Engineer: The target is an N-acetyltransferase domain-containing protein: MHWLCKGFDELTTTELFTLMRARVDVFVVEQNCPYPELDDGDIDANSKHILGYQNNQLCAYARCIDKSESVAIGRVLVLPHARGQGVAQRLMQHALGVCEQFFSERPVMLSAQTYLLGFYQQLGFVTRGSPYLEDGIEHQDMYLYKR
The starting minibinder is: MSKTPAEQVAELIAEVERKKEEALRIAEESKDPRERKVKMVAYKNFKMLLNYLKEVGNKNLEAIIRILRLFLKVFGN

The predicted pose of the binder on its target:
């Protein structure tokens, strides 16, 4: 796999189209979940967009958003053609490396769909607070603290 | 004569603006709760797309055309 890590201003317009298509296809079309896919976090000066390619084809994406006291990993996806190959774990390990490189000393946070709690717990994330609904889907905040 | 990329972008932006306002109107007026939510989501995605394109500028008109057409296809119904 080949990994890119870019701020919004560093993305080519073609890379922007590629990540927007992936996010819309997965989170809006495939999940049949009507929510605002795009937000201001995408264009924040400190945000990092992580694109994973396999055979010159996008297969994975995540973003890291500066929350001042923490860094949030979100929009975590693996495209259908790359699923079942351990790509999600490699994506998260790469994203955690990006957090260490660009947001060192900060806890990493995410809002997990509750069916994924076990996956994130195996990566060392711990739950915090109570589950809540976001656009009709149950979520749980999780944190990974530096050791 | 076919339209230039710049003319296509302008027309697609105008269509996105129209679909954005139509989506907001439907989200405010529909009696179907699912339709209201779907149209509010479409409105918000169109609004933010237009904001992104202001940040991108005219760096790659062909890619901008593809982005605009993607959003119209997904959110413009």
């Amino acid at each position: 796999m080949h990994w890119l890590c870019k701020g919004f201003d560093e993305l080519t317009t073609t890379e922007l189209f590629t990540l927007m298509r992936a996010r819309v296809d997965v989170f809006v079309v495939e999940q049949n979940c009507p929510y605002p896919e795009l937000d201001d976090g995408d264009i924040d000066a400190n945000s990092k967009h992580i694109l994973g390619y396999q055979n010159n084809q996008l297969c994975a994406y995540a973003r890291c958003i500066d929350k001042s006291e923490s860094v949030a990993i979100g929009r975590v996806l693996v495209l259908p053609h790359a699923r079942g190959q351990g790509v999600a774990q490699r994506l998260m390990q790469h994203a955690l490396g990006v957090c260490e490189q660009f947001f060192s000393e900060r806890p990493v946070m995410l809002s997990a769909q509750t069916y994924l709690l076990g996956f994130y717990q195996q990566l060392g994330f711990v739950t915090r607070g109570s589950p809540y609904l976001e656009d009709g889907i149950e979520h749980q905040d999780m944190y990974l603290y530096k050791r | 004569m076919s339209k230039t990329p710049a003319e296509q972008v302008a027309e697609l932006i105008a269509e996105v603006e129209r679909k954005k306002e139509e989506a907001l109107r439907i989200a405010e007026e529909s009696k179907d709760p699912r339709e209201r939510k779907v149209k509010m989501v479409a409105y918000k995605n169109f609004k933010m797309l237009l904001n992104y394109l202001k940040e991108v500028g005219n760096k790659n008109l062909e890619a901008i055309i593809r982005i605009l057409r993607l959003f119209l296809k997904v959110f413009g119904n």

Analyst: Every structure and binding effect discussed here is computed, not measured.

Engineer: With Tyr52Phe, would the binder hold the target more firmly?

Analyst: No, the predicted grip is about the same. Tyr52, on the binder's second helix, lies against target Met20, Leu38, Asp42 and Ile43, and hydrogen-bonds to Asp42 and the Asp39 backbone. Phenylalanine loses both bonds but adds target Phe8 and Leu16, perhaps an even trade.

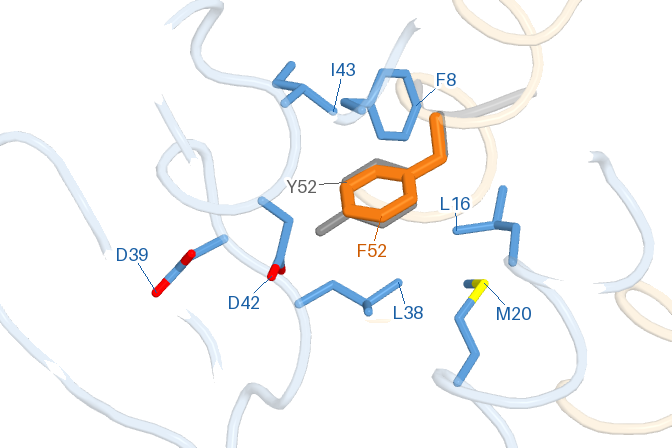
Tyr52Phe, with the old side chain gray, the new one orange, and target residues including Met20, Asp39 and Asp42 blue. Throughout, dashed lines are the polar contacts of just the one model drawn; the text follows the consensus of the predictions, so the two can differ.

Engineer: How does Phe75Asp rank against the parent sequence, our best so far?

Analyst: Far below it in predicted binding. Phe75, on the binder's third helix, rests on target Val28, while the variant has no reliable pose. A charged carboxylate probably suits that greasy spot poorly.

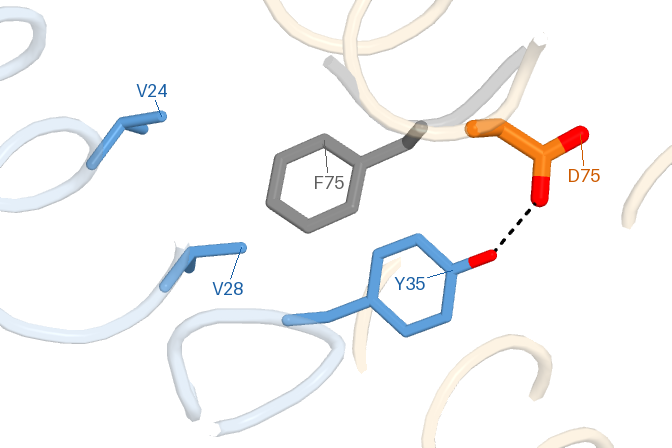
Phe75Asp beside target Val24, Val28 and Tyr35.

Engineer: What is the expected effect of Arg34Trp?

Analyst: Essentially none is expected. Arg34, on the binder's second helix, has no steady partner, whereas tryptophan reaches target Pro34. Elsewhere, binder Val74 gains target Val29, but binder Arg66 nears the similarly charged target Arg21. These changes may offset each other.

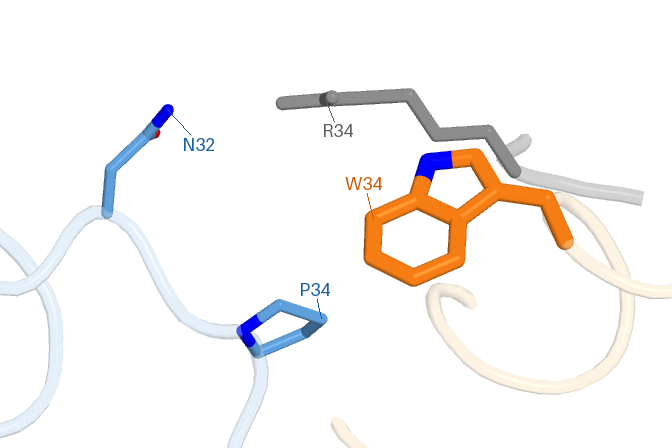
Arg34Trp with target Asn32 and Pro34.

Engineer: If Leu70Val were built, would it beat the parent sequence?

Analyst: Probably not; it is predicted to fall far short. Leu70, on the binder's third helix, leans on target Phe17 and Arg21. The variant cannot be placed with confidence, but valine may be too short to span them, and it favors helices less.

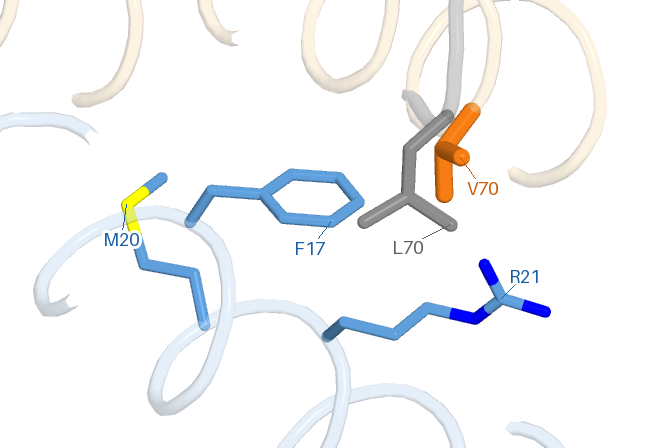
Leu70Val near target Phe17, Met20 and Arg21.

Engineer: Does Asn45Met make a stronger binder or a weaker one?

Analyst: A much weaker one, as modelled. Asn45, on the binder's second helix, hydrogen-bonds to the backbone of Glu37 in a target loop. No dependable pose emerges for methionine, which lacks the amide that probably anchors this spot.

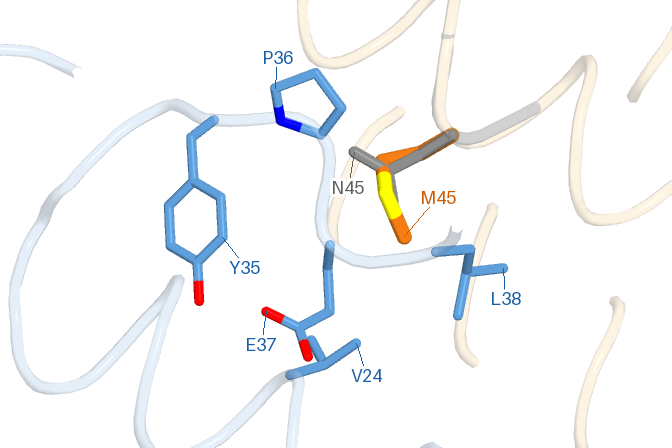
Asn45Met laid onto the parent sequence's pose, near target Tyr35, Pro36, Glu37 and Leu38.

Engineer: Would Arg66Trp give a firmer hold?

Analyst: No, a looser one is predicted. Arg66, on the binder's third helix, lies against target Phe17. The variant's placement is uncertain, so I can only suggest that a rigid ring fits there less well than a flexible chain.

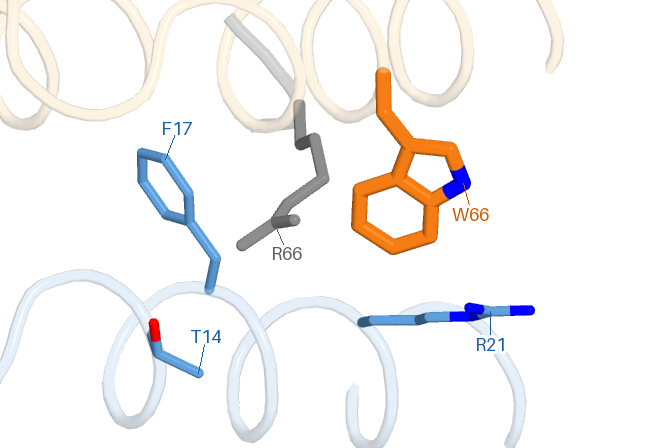
Arg66Trp beside target Thr14, Phe17 and Arg21.

Engineer: Where does Met40Leu rank?

Analyst: Level with the parent sequence in computed binding. Neither side chain at this second-helix position steadily touches the target, which probably explains the tie.

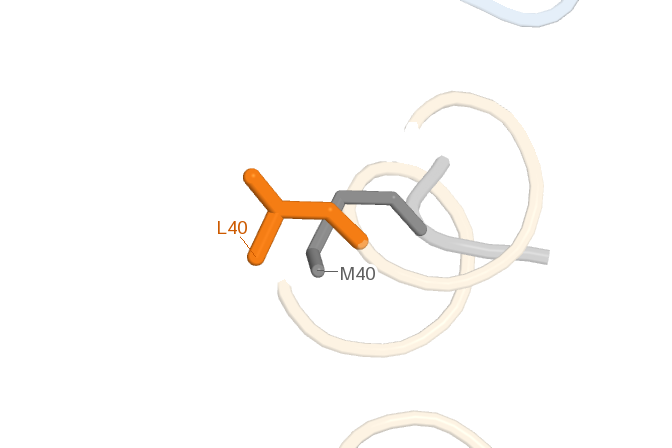
Met40Leu, with no target residue close enough to draw.

Engineer: What should Asn45Val do to binding?

Analyst: It is expected to diminish it sharply. Valine's side chain cannot make asparagine's hydrogen bond to the target's Glu37 backbone, and no trustworthy pose appears. With long and short nonpolar replacements both losing, the polar group seems to matter more than size.

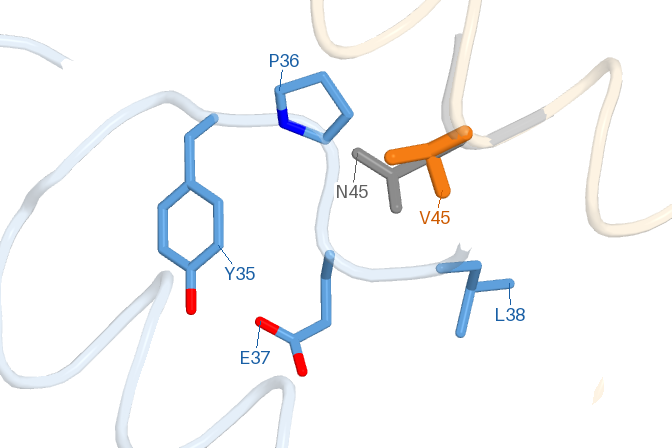
Asn45Val laid onto the parent sequence's pose, near target Tyr35, Pro36, Glu37 and Leu38.

Engineer: Would a Lys37Arg variant outdo the parent sequence?

Analyst: Probably not; they are predicted to be even. Lys37, on the binder's second helix, forms a salt bridge with target Asp135, while arginine only grazes target Pro34. Binder Ile67 and Phe71 also lose target Met20 and Val24, respectively. The contacts don't explain why this costs so little.

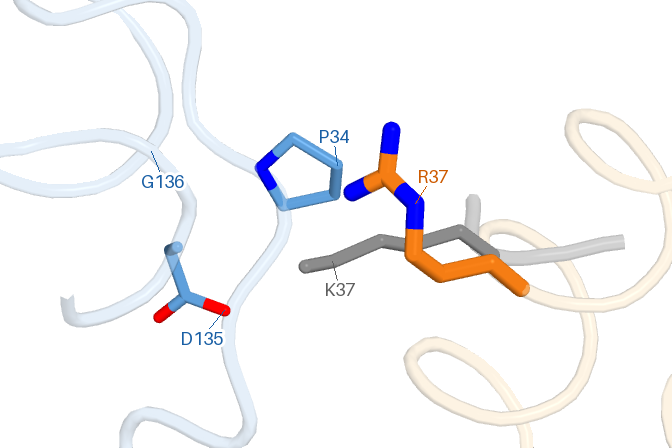
Lys37Arg with target Pro34, Asp135 and Gly136.

Engineer: Is Val38Phe stronger or weaker?

Analyst: Neither; its modelled binding is equivalent. Both side chains sit against target Pro34 from the binder's second helix, and the larger ring finds no further partner.

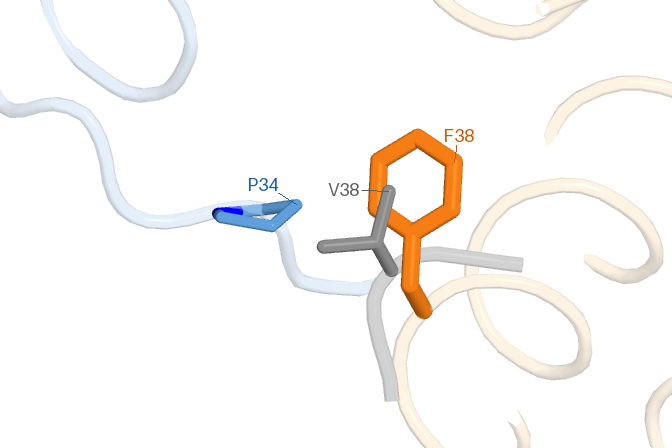
Val38Phe beside target Pro34.

Engineer: Would Val38Ile hold on more tightly instead?

Analyst: No, about as tightly as before, by prediction. Isoleucine also meets only target Pro34, so valine appears sufficient. The parent sequence is still the starting one.

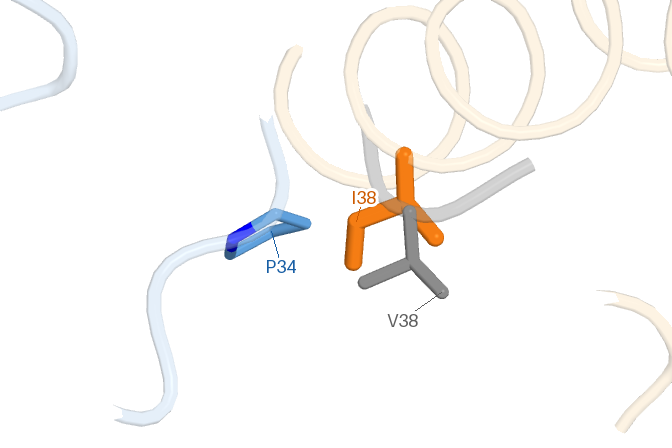
Val38Ile beside target Pro34.

Engineer: How should Tyr52Val be ranked?

Analyst: Far above the parent sequence in predicted binding. Valine gives up tyrosine's hydrogen bonds and its packing against target Leu38 and Asp42, keeps Met20 and Ile43, and adds Phe8. Binder Ile67 also gains target Leu16. Since phenylalanine only ties with tyrosine, an aromatic ring may be too bulky to let the helices settle on this largely hydrophobic patch. This swap is carried forward.

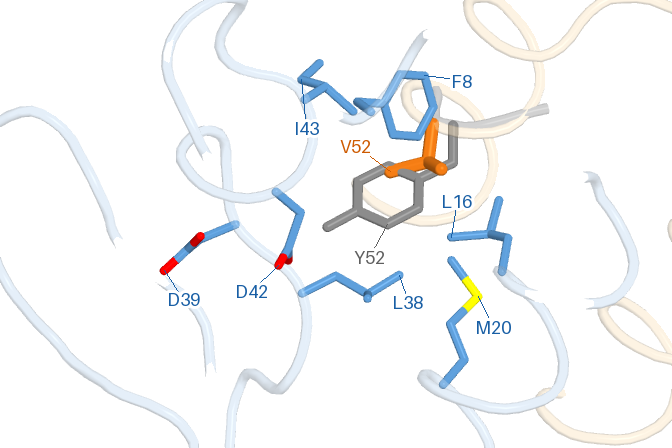
Tyr52Val among target Phe8, Met20, Leu38, Asp42 and Ile43.

Engineer: On that new parent sequence, what effect is expected from Ile64Tyr?

Analyst: A large predicted drop in binding. Ile64, on the binder's third helix, just brushes target Thr13. Tyrosine presses against it, but Lys59 in the binder's loop loses its backbone hydrogen bond to that threonine. The ring may be displacing the loop.

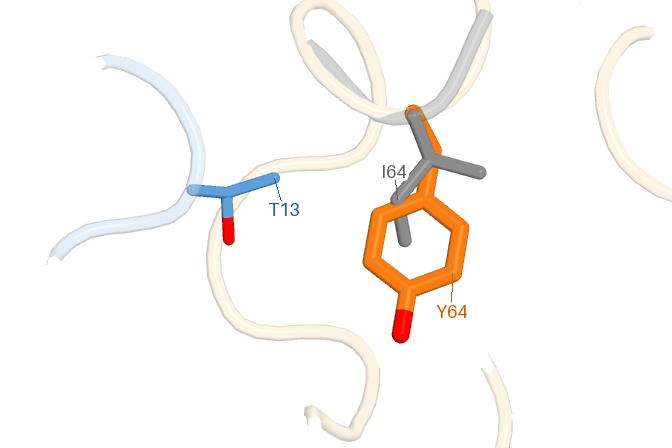
Ile64Tyr next to target Thr13.

Engineer: Assuming Asn51Lys were built, would it beat the parent sequence?

Analyst: Most likely, yes, according to the prediction. Asn51, on the binder's second helix, makes no lasting contact. Lysine forms a salt bridge with target Asp40 and lies along target Ile43, so both its charge and its long carbon chain plausibly help. It joins Val52 in the parent sequence.

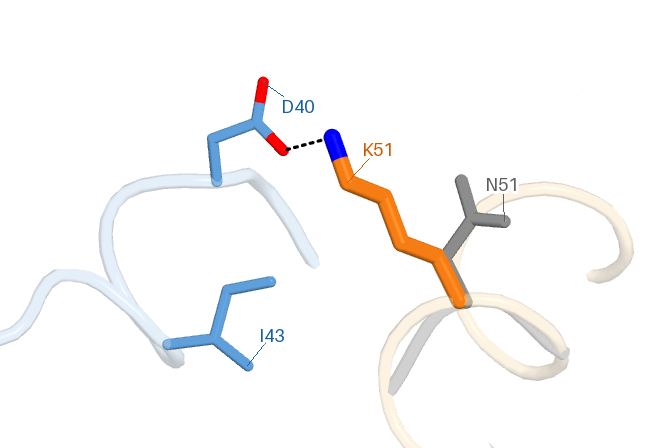
Asn51Lys with target Asp40 and Ile43.

Engineer: Which describes Lys59Ser, stronger or weaker?

Analyst: Neither; computed binding is about equal. Lysine's backbone hydrogen bond to target Thr13 gives way to a hydrogen bond from serine to the same residue, apparently a fair substitute. The binder keeps Lys59.

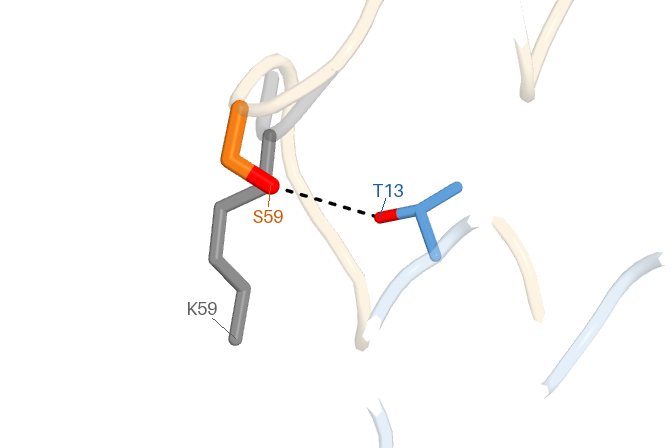
Lys59Ser next to target Thr13.

Engineer: With binder Lys51 in place, would Ile64Tyr grip more firmly this round?

Analyst: No, it is predicted to grip less firmly. Tyrosine again turns a glancing contact with target Thr13 into a fuller one, and binder Lys59 again loses its backbone bond there. The repeat suggests the added packing does not repay disturbing the loop.

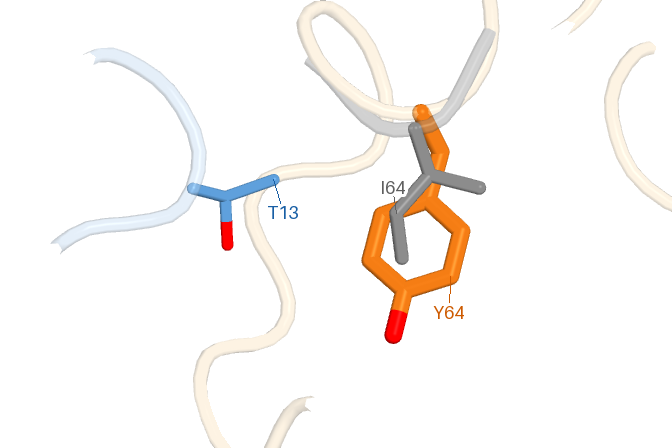
Ile64Tyr in this round, with target Thr13.

Engineer: Where does Val52Ile stand against the parent sequence?

Analyst: Above it in modelled binding. Isoleucine keeps valine's contacts with target Phe8, Met20 and Ile43 and also reaches Leu38, whose backbone gains a hydrogen bond from binder Asn45. One more carbon seems to fill spare room without a ring's bulk. The swap is kept.

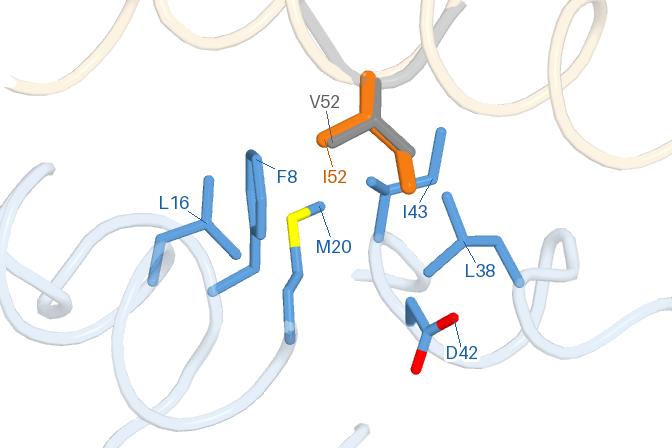
Val52Ile among target Phe8, Met20, Leu38 and Ile43.

Engineer: What is Ile67Trp expected to do?

Analyst: It is expected to weaken binding greatly. From the binder's third helix, both side chains touch target Leu16, Phe17 and Met20. With tryptophan, however, binder Leu49, Ile52 and Ala63 lose target Leu38, Met20 and Thr13, respectively. The large ring probably props the surfaces apart, and Ile67 stays.

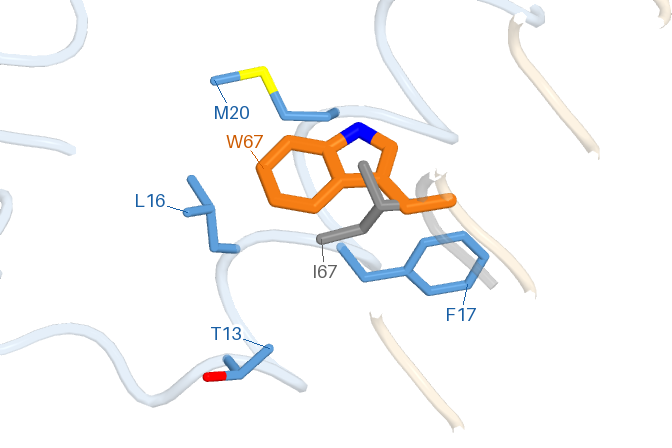
Ile67Trp against target Thr13, Leu16, Phe17 and Met20.

Engineer: Which design is best overall?

Analyst: The one with Asn51Lys + Tyr52Ile, which has a confidently modelled interface and is predicted to bind far better than the start: MSKTPAEQVAELIAEVERKKEEALRIAEESKDPRERKVKMVAYKNFKMLLKILKEVGNKNLEAIIRILRLFLKVFGN

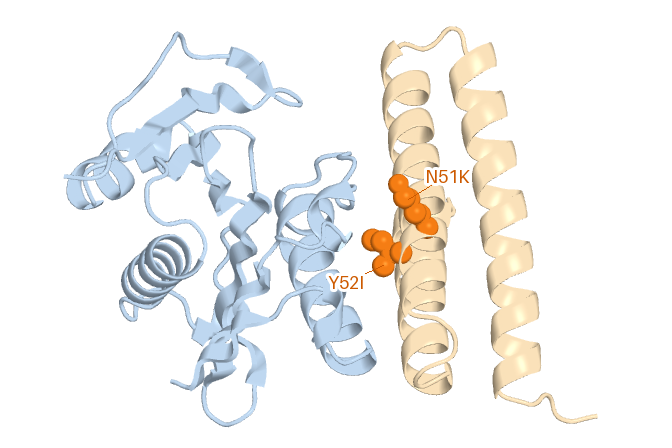
The final complex, with the target pale blue, the binder pale orange and the Asn51Lys + Tyr52Ile side chains as orange spheres.

Engineer: So what does this target want from a binder?

Analyst: The predictions favor well-sized hydrophobic side chains against the target's helices. Binder position 52 does best with a branched aliphatic residue among target Phe8, Met20, Leu38 and Ile43: isoleucine leads valine, with the aromatics far behind. On the binder's third helix, they favor keeping Ile67 and Leu70 around target Phe17, and Phe75 on target Val28.

They also favor specific polar partners: binder Asn45 for the target backbone around Glu37, Lys51 for target Asp40, and a hydrogen bond from position 59 to target Thr13. Binder positions 34, 37, 38 and 40 tolerate the swaps tried but gain nothing. The predictions argue against bulky aromatics at 64, 66 and 67, nonpolar residues at 45, shortening 70 to valine, and a negative charge at 75.